Mutating a minibinder against a DUF2285 protein

The target is a DUF2285 domain-containing protein from an Alphaproteobacteria bacterium, and the sequence used here may be just one domain of it. The binding site lies across its helices, where leucines and isoleucines mix with several arginines and a few acidic residues.

Target sequence: MVSDLDILRVAHLMMHEFGGDAELEAANCIDRMRGQGDRDALLTWARIQRTIAILDLTTTRTGLPN

The starting minibinder, 81 residues long: MSLAERKKALVGGAARKILDEVTYEDPKLADRIVKKVLKAYHDEDDEALQAVVEKYPGHILFIGAAVTEIEEFVRLARELN

Structure prediction before any mutation:
Amino acid sequence: MVSDLDILRVAHLMMHEFGGDAELEAANCIDRMRGQGDRDALLTWARIQRTIAILDLTTTRTGLPN
Amino acid sequence: MSLAERKKALVGGAARKILDEVTYEDPKLADRIVKKVLKAYHDEDDEALQAVVEKYPGHILFIGAAVTEIEEFVRLARELN
């Protein structure tokens, strides 16, 4: 049920809140969900982690979304 | 929905399954491979992408799925301006 837009929104929030630590925090969430046995949550956090990496490469952090 | 969009949706579904399967089995390995693919993609470095394939020959399908996901999210990010 988690949409691509929701994933993108959470990735942006993580980058805003954690800056350069956003990917590490997503990795911590993955580990936590694995420990809880929550497959769907783990995979959702993995999508968020990947999205943070993609956004970091494709944006300048200036918010120049023309 | 156009035919091209339907083809992408079908490939996206198979790619999602492959990504999820490998990621759940070993999230750190999955992240490591994706990071290498992403760097090669960004740098437009075909040699680097080939090196990833050679280093992880048992994960060729995962590598292809990662390229697909990266391309789709780059396109989505551009559409949001």
């Amino acid at each position: 049920m988690v949409s691509d837009l929701d994933i993108l929104r959470v990735a942006h929030l993580m980058m805003h809140e954690f800056g350069g630590d956003a990917e590490l925090e997503a990795a911590n969430c993955i580990d936590r969900m694995r420990g809880q046995g929550d497959r769907d949550a783990l995979l959702t956090w993995a999508r968020i982690q990947r999205t943070i990496a993609i956004l970091d490469l494709t944006t300048t952090r200036t918010g120049l979304p023309n | 929905m156009s035919l091209a969009e339907r083809k992408k949706a079908l490939v996206g579904g198979a790619a999602r399954k492959i990504l999820d399967e490998v990621t759940y089995e070993d999230p750190k390995l999955a992240d490591r491979i994706v990071k290498k693919v992403l760097k090669a993609y960004h740098d437009e470095d075909d040699e680097a992408l080939q090196a990833v394939v050679e280093k992880y020959p048992g994960h060729i399908l995962f590598i292809g799925a990662a390229v697909t996901e990266i391309e789709e999210f780059v396109r989505l990010a551009r559409e949001l301006n």

The binder meets the site with its first, second and fourth helices. Nothing here comes from an experiment: both the structures and the effects on binding are computational predictions. Each mutant is made from, and compared with, the best design so far, called the reference. At first that is the starting design.

We begin with D31->K in the binder's second helix, where the aspartate sits near another negative charge, target E23. Predicted affinity after D31->K is greatly reduced. No reliable binding pose emerges, so there are no new contacts to read. Lysine looks like a natural partner for E23, but target R50 is also nearby, and the mutation may trade one repulsion for a worse one.

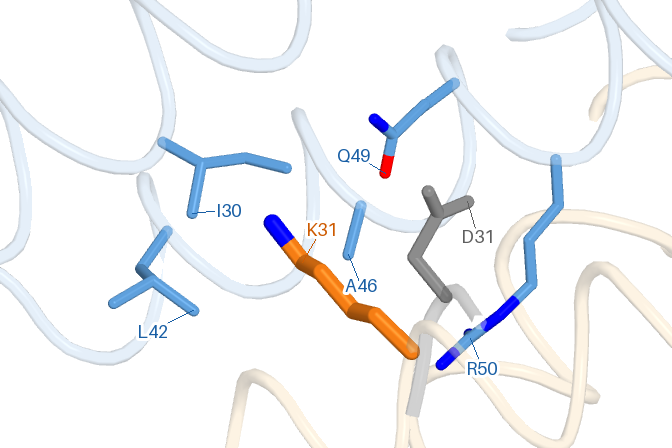
D31->K laid onto the reference pose, with the old side chain in gray, the new one in orange, and target I30, L42, A46, Q49 and R50 in blue. Only one of the repeated predictions is pictured each time, with dashes for its possible hydrogen bonds; the text goes by what most predictions agree on, which may be fewer bonds.

E25->K reverses a charge in the first helix, where the glutamate only grazes target R34. The mutation is predicted to spare affinity. Lysine grazes R34 too, which suggests that this position is too peripheral for its charge to matter much. A tie leaves the reference as it is.

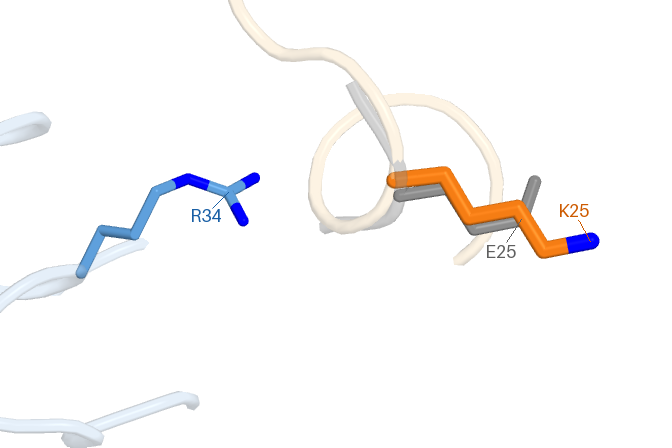
Binder E25->K beside target R34.

R16->S shortens a first-helix arginine that rests against target R47, close to the positive charges of both R47 and R50. This change likely disfavors complex formation. Serine makes no lasting contact with the target, so the arginine's contribution seems to outweigh the cost of its like-charged neighbors.

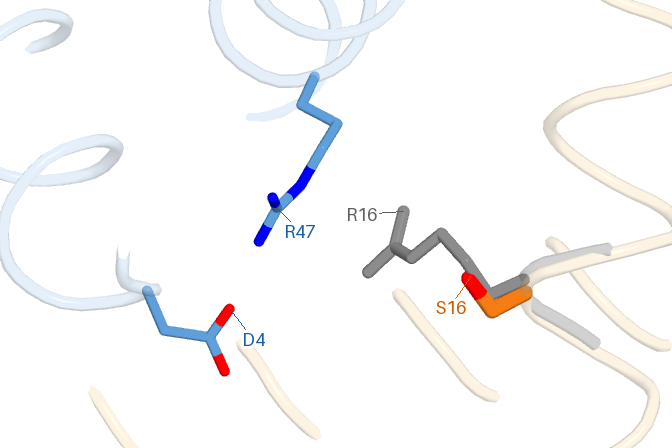
Binder R16->S with target D4 and R47.

In the fourth helix, F73->K replaces a ring that lies against target D4, I7, T51 and I54. Computed affinity after F73->K drops sharply. The mutant cannot be placed on the target with confidence. A plausible reason is the cost of pushing a charge into a largely nonpolar patch.

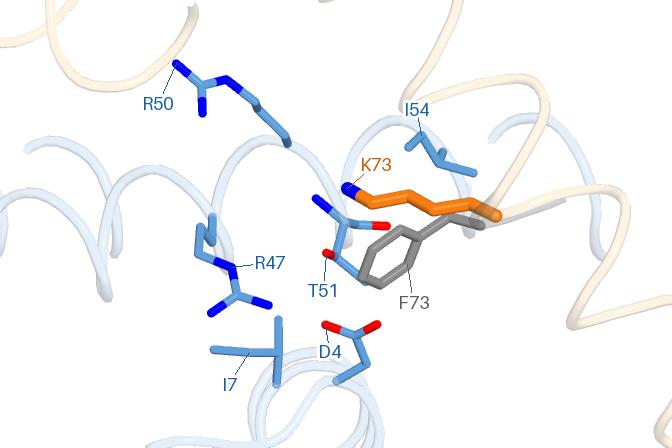
Binder F73->K laid onto the reference pose, among target D4, I7, R47, R50, T51 and I54.

P27->D changes a second-helix proline that nestles against target I30 and R34. The mutation is predicted to compromise affinity severely, and no dependable pose is found. Although aspartate could in principle pair with R34, a small charged group is probably a poor match for the greasy side chain of I30.

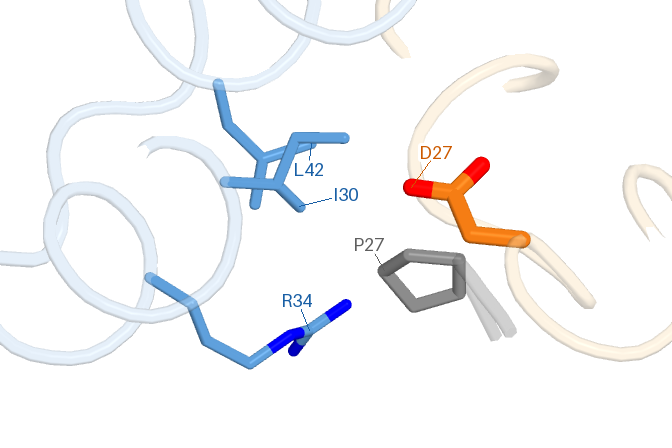
Binder P27->D laid onto the reference pose, near target I30, R34 and L42.

R16->W puts a large aromatic ring in place of the arginine that leans on target R47. This likely disfavors complex formation by a wide margin. Tryptophan still touches R47 and carries no repelling charge, so the contacts do not explain the loss. Arginine's flexibility or charge may matter more than bulk here.

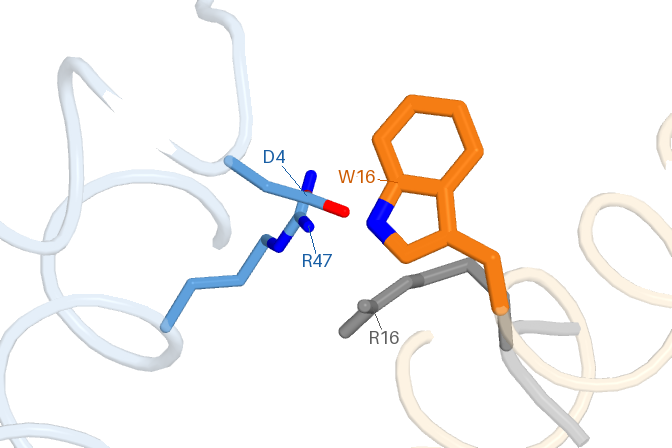
Binder R16->W with target D4 and R47.

V34->R lengthens a second-helix residue that touches target R50. Modelled affinity after V34->R is much lower. No trustworthy pose results, but forcing a positive charge against R50 is a reasonable suspect.

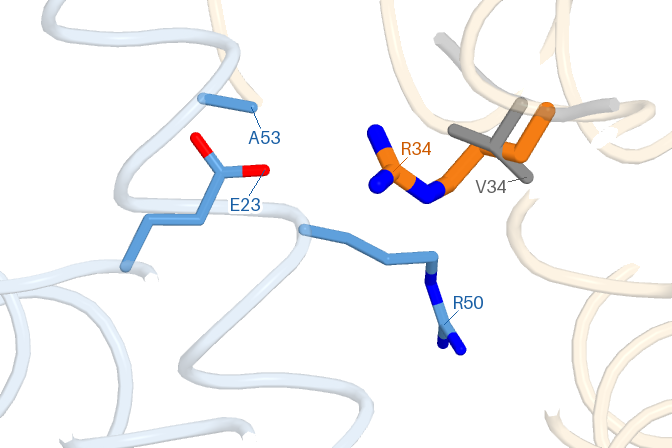
Binder V34->R with target E23, R50 and A53.

V34->F swaps the same valine, next to target R50, for an aromatic ring. The mutation boosts predicted affinity, and this mutant becomes the reference. Phenylalanine keeps the R50 contact and also reaches target I54. Elsewhere, binder T23 loses its hydrogen bond to R50, and binder L76 parts from target L8. The added nonpolar contact may more than repay those losses in this design.

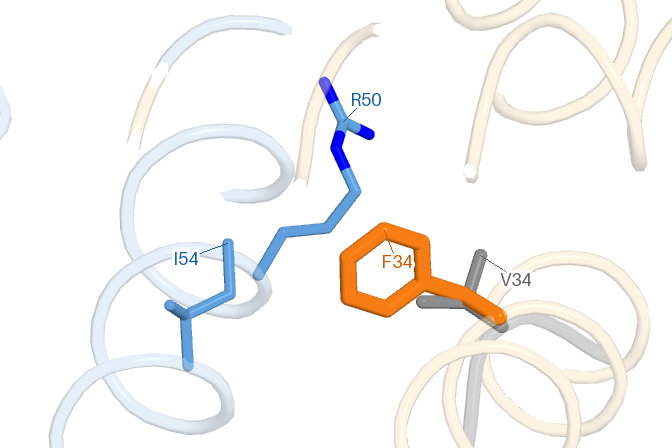
Binder V34->F with target R50 and I54.

With F34 in place, P27->Q puts a neutral, polar side chain where proline meets target I30 and R34. P27->Q likely disfavors complex formation. Glutamine holds on to I30 but not R34. That missing contact, or the loss of proline's backbone rigidity, could account for the decline.

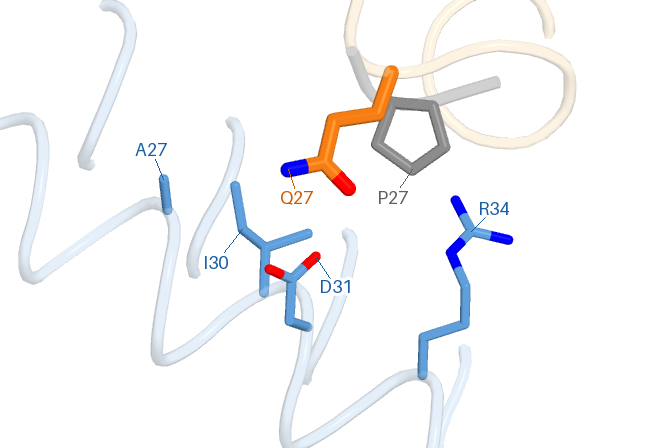
Binder P27->Q with target A27, I30, D31 and R34.

D31->F replaces the binder aspartate that sits near target E23 and, in this reference, touches target Q49. Predicted affinity after D31->F is improved, and the reference now carries both F31 and F34. The ring lies across target E23, Q49, R50 and A53, while binder E69 settles against R50 and binder R16 is no longer close to that charge. The gain plausibly comes from removing an acid-to-acid repulsion while covering alanine and the carbon-rich stems of the polar side chains.

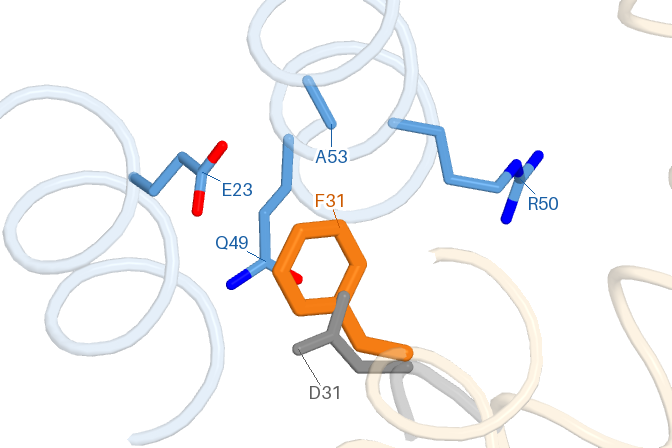
Binder D31->F with target E23, Q49, R50 and A53.

One turn along the second helix, K35->R alters a lysine that forms a salt bridge with target E23. The mutation is expected to spare affinity. Arginine makes the same bridge, so either positive side chain appears to serve, and the reference keeps lysine.

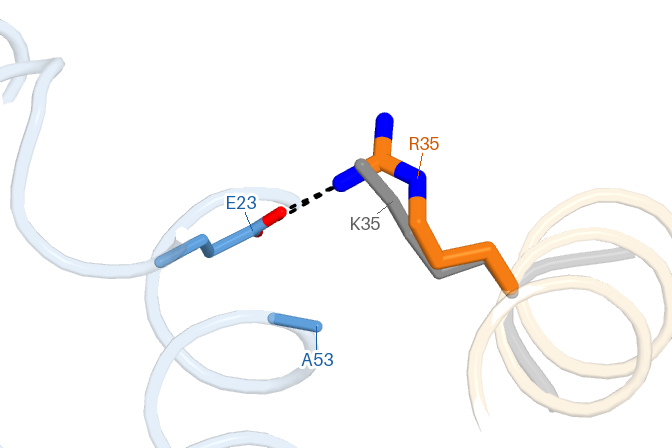
Binder K35->R with target E23 and A53.

P27->Y exchanges the proline against target I30 and R34 for tyrosine. It likely leaves complex formation unaffected. Tyrosine rests on target A27, I30 and D31, hydrogen bonding to that aspartate and to the backbone of A27, and binder F73 picks up target I7. These additions may only offset what proline offered, and proline stays.

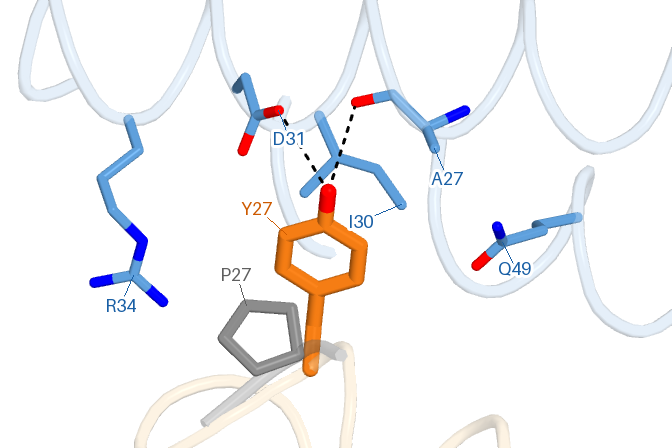
Binder P27->Y with target A27, I30, D31, R34 and Q49.

L76->W enlarges a fourth-helix leucine that now touches target L5. Computed affinity after L76->W is essentially unchanged. Tryptophan contacts target L8 instead. Binder R16 loses a salt bridge that it makes with target D4 in the reference and moves near target R50, binder E69 eases off R50, and binder K35 presses against target E23. The extra bulk seems to shuffle contacts without a net benefit.

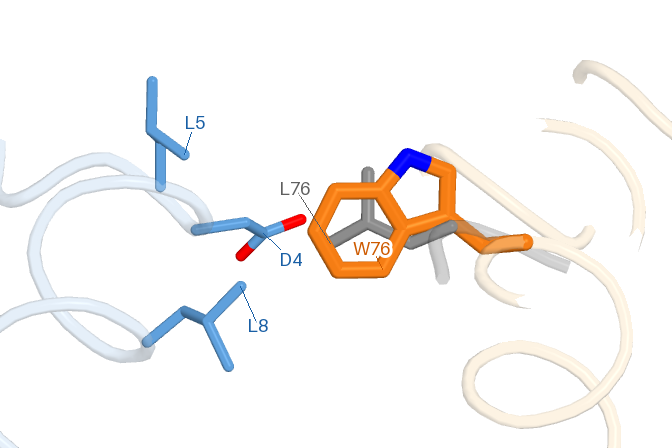
Binder L76->W with target D4, L5 and L8.

D20->E adds a carbon to a first-helix acid lying against target L43. The mutation spares predicted affinity. Glutamate touches the same leucine, and its longer reach apparently finds nothing more.

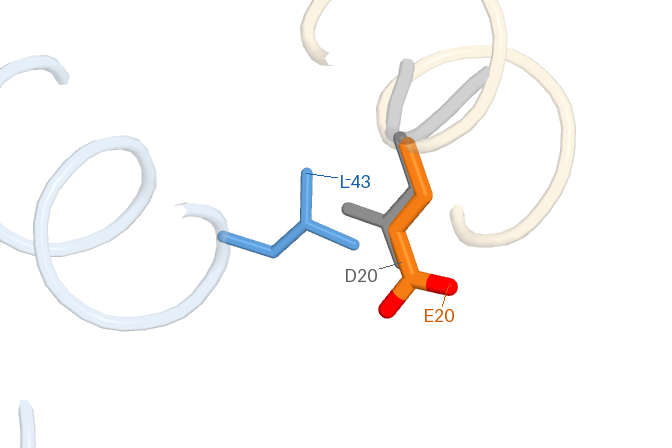
Binder D20->E beside target L43.

L76->Q turns the leucine on target L5 into a polar residue. This likely has little effect on complex formation. Glutamine only brushes target D4, and binder R16, K35 and E69 shift as they do with tryptophan. Since such different side chains perform alike, position 76 probably contributes little.

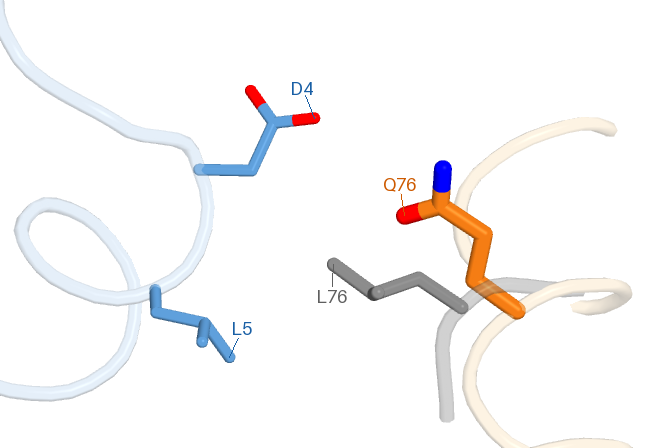
Binder L76->Q with target D4 and L5.

N81->Q changes the loop residue at the binder's C-terminus, which has no persistent contact with the target. Modelled affinity after N81->Q is about the same. Glutamine finds no stable partner either, as one might expect of a loose chain end. Binder E69 packs less closely with target R50, at no apparent cost.

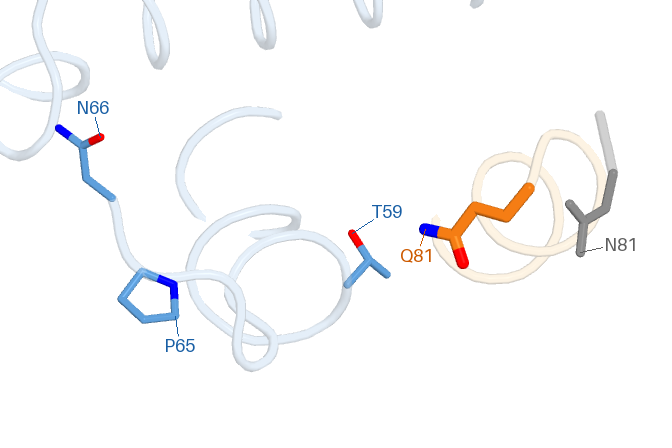
Binder N81->Q with target T59, P65 and N66.

F34->S removes the ring that spans target R50 and I54. The mutation is predicted to spare affinity, even though serine merely skims R50. The contacts do not explain this, given phenylalanine's earlier advantage over valine. Perhaps binder F31, which has since arrived and also covers R50, makes the ring at 34 dispensable. The reference retains F34.

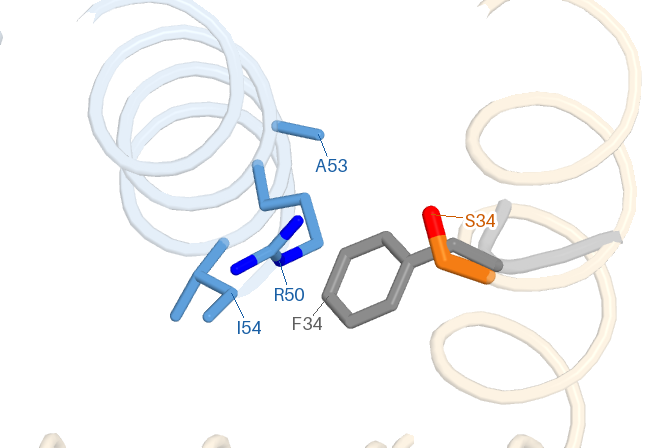
Binder F34->S with target R50, A53 and I54.

F31->Y adds a hydroxyl to the ring lying over target E23, Q49, R50 and A53. F31->Y likely leaves complex formation unaffected. Tyrosine hydrogen bonds to E23 and still covers the others, while binder F73 gains contact with target I7. The shared ring seems to matter more than the hydroxyl, and F31 stays.

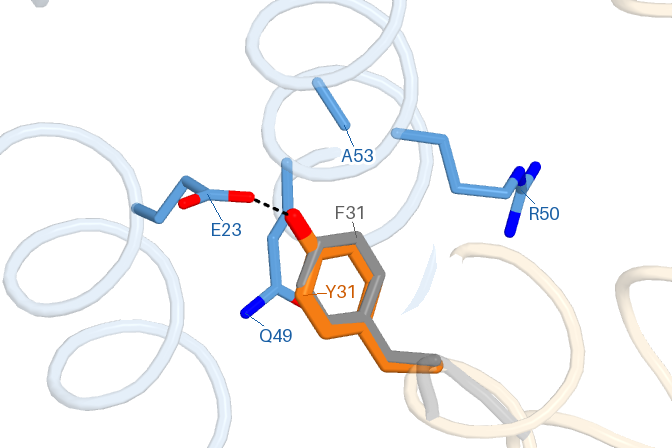
Binder F31->Y with target E23, Q49, R50 and A53.

F73->T puts a small, uncharged residue in place of the ring that currently touches target T51 and I54. Predicted affinity after F73->T is improved, making this mutant the reference. Threonine keeps only I54, but binder A77 and L80 now reach target L8. Binder T23 regains its hydrogen bond to target R50, while binder Y24 loses a backbone hydrogen bond to target R34. The smaller side chain may let the fourth helix sit closer to the target.

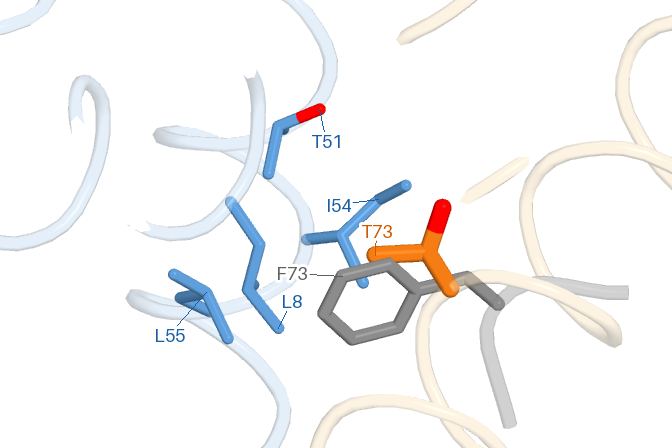
Binder F73->T with target L8, T51, I54 and L55.

The best design in the series combines V34->F, D31->F and F73->T. It has a confidently modelled interface and is predicted to bind far better than the start.

Its sequence: MSLAERKKALVGGAARKILDEVTYEDPKLAFRIFKKVLKAYHDEDDEALQAVVEKYPGHILFIGAAVTEIEETVRLARELN

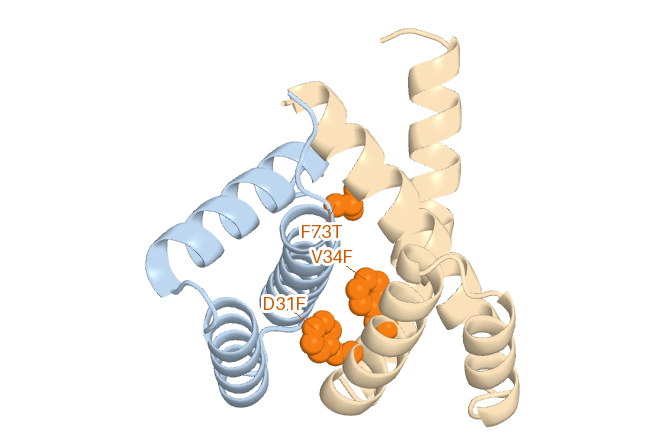
The whole final complex, with the target in pale blue, the binder in pale orange, and the side chains that differ from the start as orange spheres.

So what does this target want from a binder? The predictions favor uncharged side chains over the patch formed by target Q49, R50, A53 and I54. An aromatic ring suits binder position 31, whether phenylalanine or tyrosine. Phenylalanine beats valine at 34, although serine does about as well once F31 is present. At 73, threonine is preferred to phenylalanine, apparently because it helps its neighbors reach target L8.

Around that patch, the predictions favor arginine at binder position 16, which pairs with target D4 in the best design, and proline or tyrosine at 27 against target I30. Lysine and arginine at 35 both bridge to target E23. The modelled interface also includes binder L38 and I70 on target I54, and salt bridges from binder E69 and D43 to target R50 and R61 respectively, though no mutant tests these. Binder positions 20, 25, 76 and 81 tolerate the substitutions tried. The changes to avoid, by these predictions, are lysine at 31 or 73, arginine at 34, aspartate or glutamine at 27, and serine or tryptophan at 16.